# Fitting a minibinder to the ribose operon repressor

This site on the ribose operon repressor of Enterobacteriaceae poses a mixed chemical problem. Hydrophobic side chains on its helices lie beside loops rich in charged and polar groups, so a binder has to cover oily surface without stranding those groups away from water. Everything said here about structures and binding comes from computed predictions, not measurements.

The target sequence: MMDWAPFDGDSDLIQDNSLLGGDLATQYLIDKGHTRIACITGPLDKTPARLRLEGYRAAMKRAGLNIPDGYEVTGDFEFNGGFDAMRQLLSHPLRPQAVFTGNDAMAVGVYQALYQAELQVPQDIAVIGYDDIELASFMTPPLTTIHQPKVNWGSWRLMYSSIG

The starting binder, 78 residues long: GFDEEEVEELLEEAIEEALEEGDPVFFLFLFFEIIKKFLGVDPSYMREAEGEPEFRRLFRIFRRFWRRFMRRYRRARQ

Computed backbone of the complex, before any changes:
Amino acid sequence: MMDWAPFDGDSDLIQDNSLLGGDLATQYLIDKGHTRIACITGPLDKTPARLRLEGYRAAMKRAGLNIPDGYEVTGDFEFNGGFDAMRQLLSHPLRPQAVFTGNDAMAVGVYQALYQAELQVPQDIAVIGYDDIELASFMTPPLTTIHQPKVNWGSWRLMYSSIG
Amino acid sequence: GFDEEEVEELLEEAIEEALEEGDPVFFLFLFFEIIKKFLGVDPSYMREAEGEPEFRRLFRIFRRFWRRFMRRYRRARQ
């Protein structure tokens, strides 16, 4: 089974891909003309969640866009975390125009929160996720999401063999 | 492995709950819970898990129930 990687060459490649992915997701929203863009992160004790947040921050800084206090909300990579985070963002005095969620599972929760608030994607709030899981295509409208290439399996095997 | 009959029973319940909520996304949420229950998949690894035979088997069952849910959902809205 492939899982985990120690923080070495393989971890650096994974970190770079997640950073780029968060940057690209946010840049997509910026390119659509959004300026108030919020981020719902995964759990920040996980490296991919931190890197996707840093990608969001890099894109916002590059565009000269402000990130209001409360626009970076920590979720948990799960439905309920995304749902609760979106409800928190909806109570913010400055409603975001768009939201980047750190994975698609949280985006499902975001869609539910928006549905309950009688808000429409993308007209009221645009949403972009991350992963491109199969379920993302079942949402209404289908979720826009980042397709991250799988971790380079060969690199992981080479690093493990060199160590062992 | 998982018991397909047990999954199907949960999906029948999920259909009724999602119809009561009136929101197809709630059905997707309940299916996420079924994936976690029967496959133990961490959501951060969902993309990698989609290629596994057990995931494909569970998703095939889900597609049948999704079609049934959507037919009833659309009918209830008419």

Each trial makes one or more substitutions in the binder and is compared with the reference, meaning the best design up to that point.

## M46A

The binder's M46, in helix 3, rests against target I133. Does M46A improve the fit?

No, predicted binding is far worse, and the variant has no reliable placement on the target. Alanine probably cannot reach the surface that methionine covers.

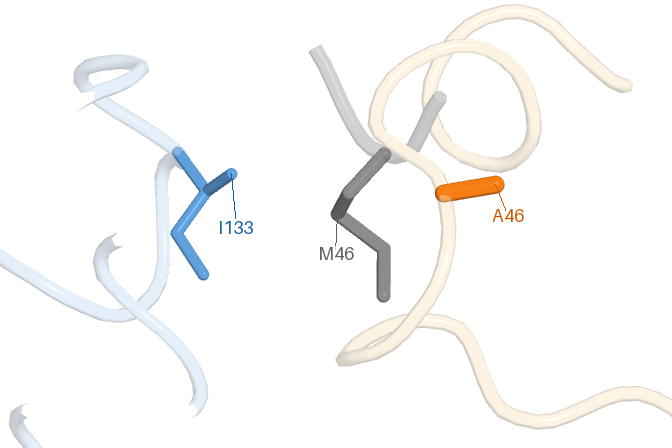
M46A beside target I133, with the old side chain gray, the new one orange and target residues blue. In every panel, a dashed line is a polar contact in that particular model; the text counts only contacts that most of the models share.

## F59L

In helix 4, the binder's F59 lies against target E134, L135 and F138. Would F59L be a gain or a loss?

A predicted loss, with the bound arrangement left uncertain. Leucine is still hydrophobic, so its shorter, branched shape may be the difficulty.

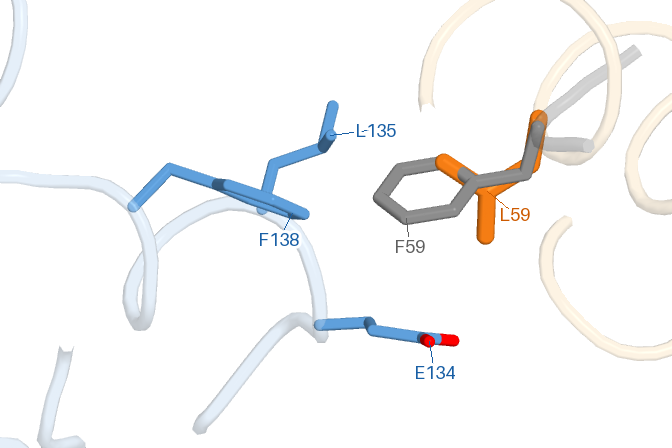
F59L with target E134, L135 and F138.

## K36Y+R47Y

The binder's K36 forms a salt bridge with target E78, while its R47 hydrogen-bonds to target H147 and the D131 backbone. Suppose both become tyrosine. Would the binder be poorer?

Yes, much poorer in the prediction, and no convincing complex emerges. Removing two positive charges near acidic loops could be responsible, but the substitutions cannot be judged separately.

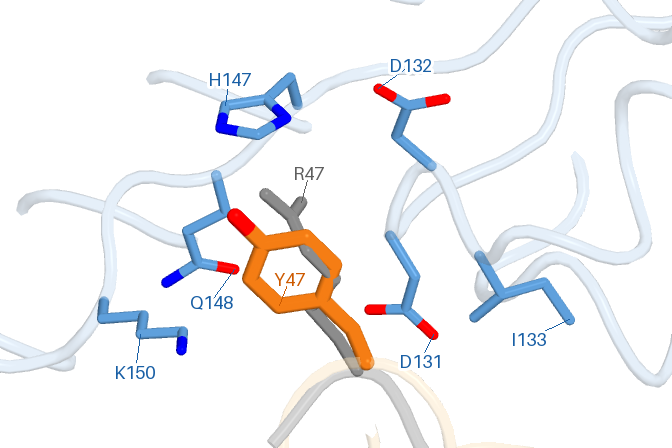
R47Y, overlaid on the reference's pose, with target D131, D132, I133, H147, Q148 and K150.

## R47S+F59M

The binder's R47 reaches target D131 and H147, and its F59 covers target E134, L135 and F138. Is it fair to claim that R47S+F59M binds better?

No, it is predicted to be about equal, so the starting design remains the reference. S47 only grazes target D131, I133 and K150, while M59 retains E134 and L135. The binder's E50 also no longer sits close to the like charge of target E134, which may offset the lost contacts.

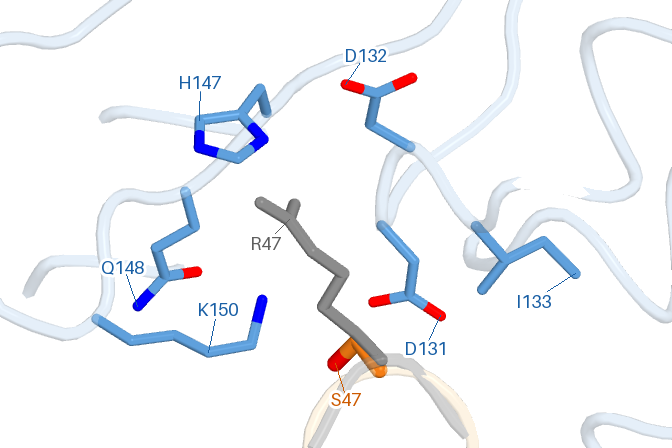
R47S with target D131, D132, I133, H147, Q148 and K150.

## S44E+F55Y

The binder's loop residue S44 touches target F77, while its F55, in helix 4, has no consistent partner. Does S44E+F55Y make the surfaces more complementary?

Yes, predicted binding improves greatly, and this variant becomes the reference. E44 keeps the F77 contact and adds a salt bridge to target K46. Y55 just brushes target E134, and the binder's D23 now meets target Q112. The new charge pair is a plausible explanation, though neither substitution is tested alone.

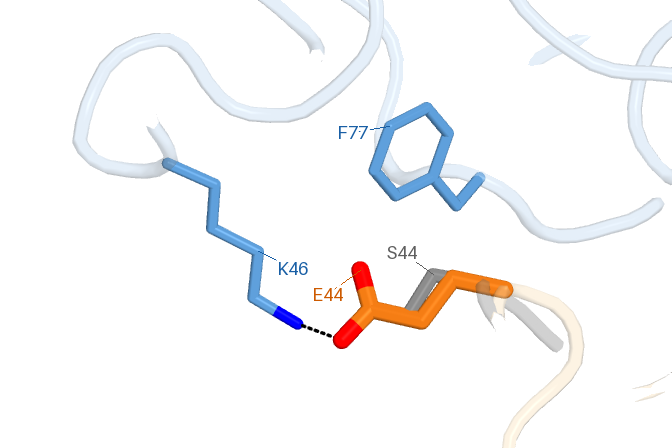
S44E with target K46 and F77.

## K36Y+F59V

The binder's K36 pairs with target E78, and its F59 sits on target E134, L135 and F138. Would K36Y+F59V help or hurt binding?

It is predicted to hurt badly, leaving no dependable binding geometry. Valine may be too short to replace the ring, and the tyrosine may carry a cost of its own.

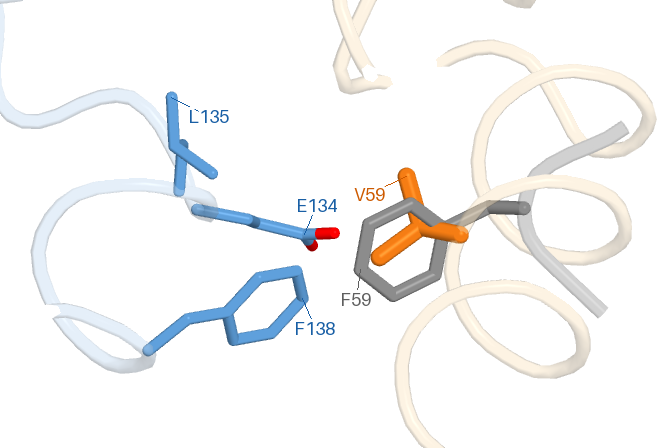
F59V with target E134, L135 and F138.

## P43G

The binder's P43, in the loop before helix 3, leans on target E78. If glycine takes its place, does binding suffer?

No, it is predicted to improve, and P43G joins the reference. The G43 backbone hydrogen-bonds to target E78, although the binder's K36 loses its salt bridge to that residue. Glycine offers the backbone NH and flexibility that proline lacks, which may let the loop engage the carboxylate directly.

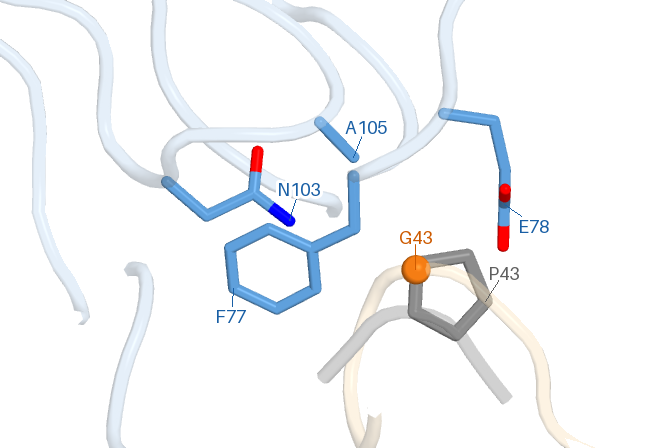
P43G with target F77, E78, N103 and A105.

## D23Y

In the loop before helix 2, the binder's D23 contacts target Y115. Does the claim that D23Y makes a better binder hold up?

No, computed binding is far worse. Y23 still touches Y115 and adds a hydrogen bond to the target's T140 backbone. However, the binder's E21 loses its bond to target Q112, and its F32 loses target V108 and I133. The bulky ring may win its local contact by displacing the neighboring helix.

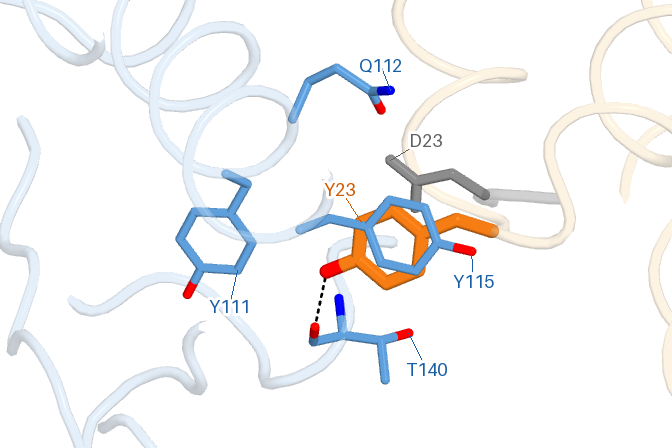
D23Y with target Y111, Q112, Y115 and T140.

## F32N+F59N

From helix 2, the binder's F32 covers target A105, V108, I133 and L135, while its F59 meets target E134, L135 and F138. Does F32N+F59N improve the match?

No, predicted binding falls steeply, and the binder finds no clear position. Small polar amides are probably poor replacements on this largely hydrophobic surface, though each one's share of the damage is unknown.

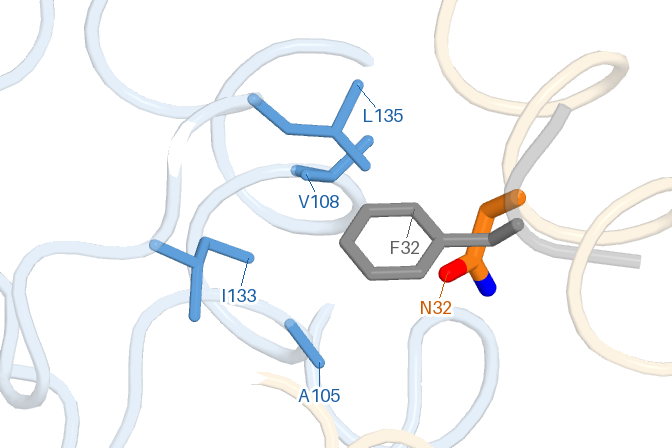
F32N with target A105, V108, I133 and L135.

## L28D

The binder's L28, in helix 2, nestles against target F138 and M139. Would binding gain or lose from L28D?

Neither, according to the prediction, and the reference keeps leucine. D28 touches target L135 and M139. Elsewhere, binder residues D23 and E44 gain hydrogen bonds to target Q112 and E78 respectively, while other contacts lapse, including that of binder V25 with target V108. A charge beside oily residues is usually costly, and these shifts do not clearly explain why it is tolerated.

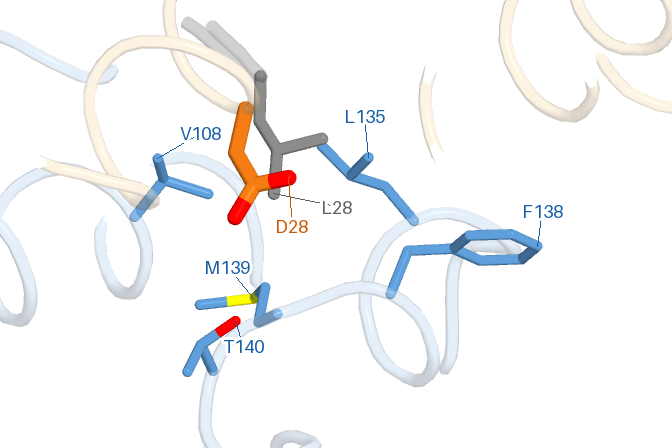
L28D with target V108, L135, F138, M139 and T140.

## R56H

In the reference, R56 of binder helix 4 forms a salt bridge with target E134. Suppose R56H were present. Would binding weaken?

Yes, it is predicted to weaken. H56 makes no lasting contact, probably because histidine is shorter and mostly uncharged. The binder's Y55 and R63 pick up target E134, and its K36 regains target E78, but apparently without making up the difference.

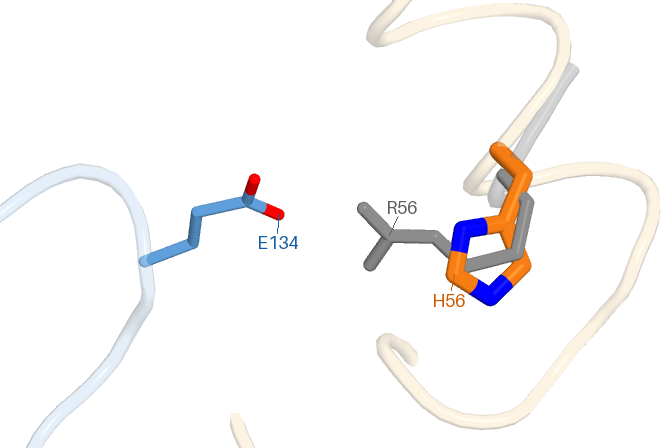
R56H with target E134.

## D23V+V25Y

The binder's D23 touches target Y115, and its V25, in helix 2, fits against target V108 and Y111. Should we expect D23V+V25Y to outperform the reference?

No, modelled binding is far worse, with no trustworthy bound structure. Tyrosine may overfill the space at position 25, though valine at 23 could also disturb the loop.

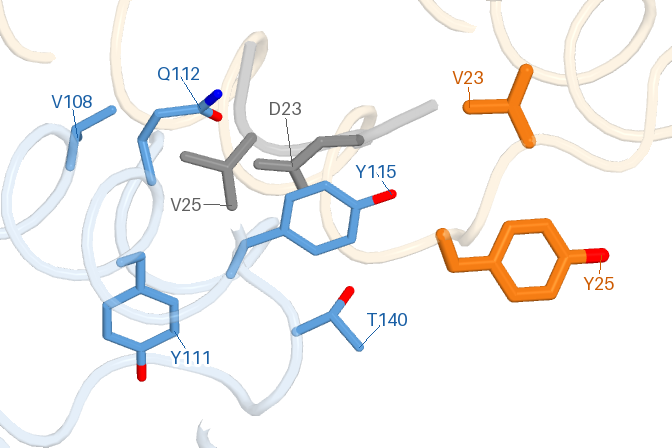
D23V+V25Y, overlaid on the reference's pose, with target V108, Y111, Q112, Y115 and T140.

## L28I

The binder's L28 contacts target F138 and M139. Does L28I, which swaps it for its isomer, improve complementarity?

Yes, predicted binding improves, and L28I is carried forward. I28 meets target V108, L135 and M139, and the binder's E21 gains a backbone hydrogen bond with target Y115. Branching closer to the backbone may seat the same hydrophobic bulk more snugly between the target's helices.

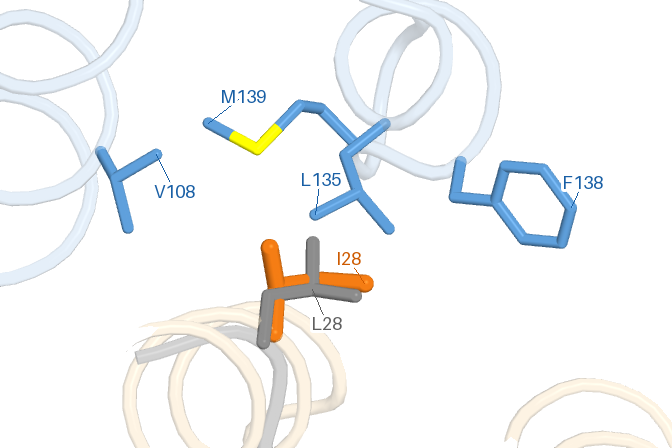
L28I with target V108, L135, F138 and M139.

## F26Y

The binder's F26, in helix 2, makes only glancing contact with target Q112. Is F26Y a gain or a loss?

Neither, as predicted binding is about the same, so phenylalanine stays. Y26 touches Q112 just as lightly, suggesting that the added hydroxyl finds no useful partner.

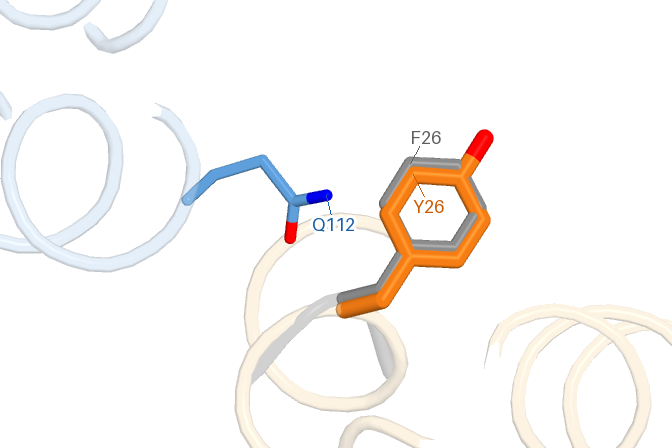
F26Y with target Q112.

## D23S+F32M

The binder's D23 lies against target Y115, and its F32 spans target A105, V108, I133 and L135. With D23S+F32M in place, would it be a poorer binder?

No, it is predicted to be a better one, and both substitutions are kept. S23 retains Y115 and hydrogen-bonds to target Q112, while M32 contacts only A105 and V108. The binder's E21 gains a hydrogen bond to target Q116, and its V25 and F26 settle against Q112, though V25 leaves target M139. A smaller loop residue and a flexible hydrophobic one may together let helix 2 sit better, but their contributions cannot be separated.

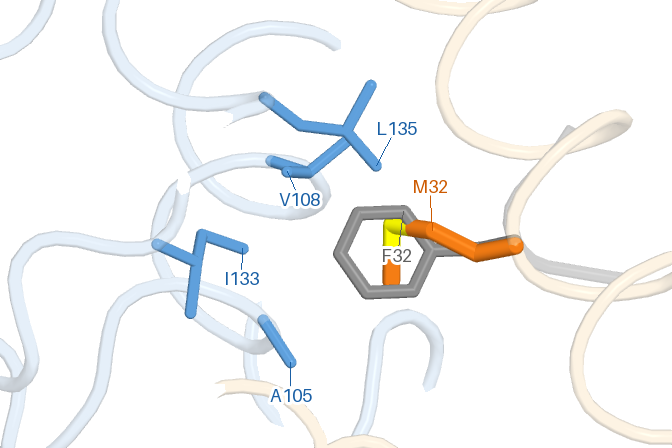
F32M with target A105, V108, I133 and L135.

## S44E+F55Y+P43G+L28I+D23S+F32M

These substitutions together give the best design overall, with a confidently modelled interface and far better predicted binding than the start.

Its sequence: GFDEEEVEELLEEAIEEALEEGSPVFFIFLFMEIIKKFLGVDGEYMREAEGEPEYRRLFRIFRRFWRRFMRRYRRARQ

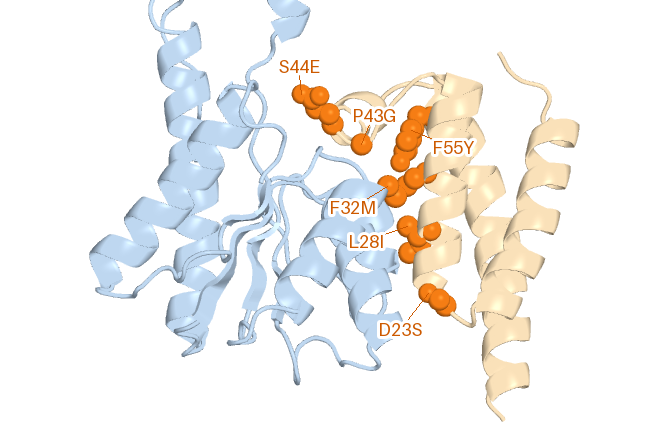
The whole final complex, with the target pale blue, the binder pale orange and side chains that differ from the start as orange spheres.

## What does this target want from a binder?

The predictions favor a hydrophobic center of the right shape. Binder residues V25, I28 and M32 gather around target V108, while binder F59, F62 and W66 cover the patch formed by target L135 and F138. Single substitutions favor isoleucine over leucine at 28, phenylalanine over leucine at 59, and methionine over alanine at 46, opposite target I133.

Around that center, they favor well-placed polar groups: a glycine backbone at binder position 43 for target E78, and arginine over histidine at 56 near target E134. Glutamate at 44 for target K46 and serine at 23 for target Q112 also appear useful, although each comes with a second substitution. Tyrosine at 26 and aspartate at 28 are tolerated without benefit.

The predictions argue against tyrosine at 23 and, less certainly because the evidence comes from pairs, against tyrosine at 25, 36 or 47, asparagine at 32, and valine or asparagine at 59. A new contact is best judged together with what it displaces elsewhere in the interface.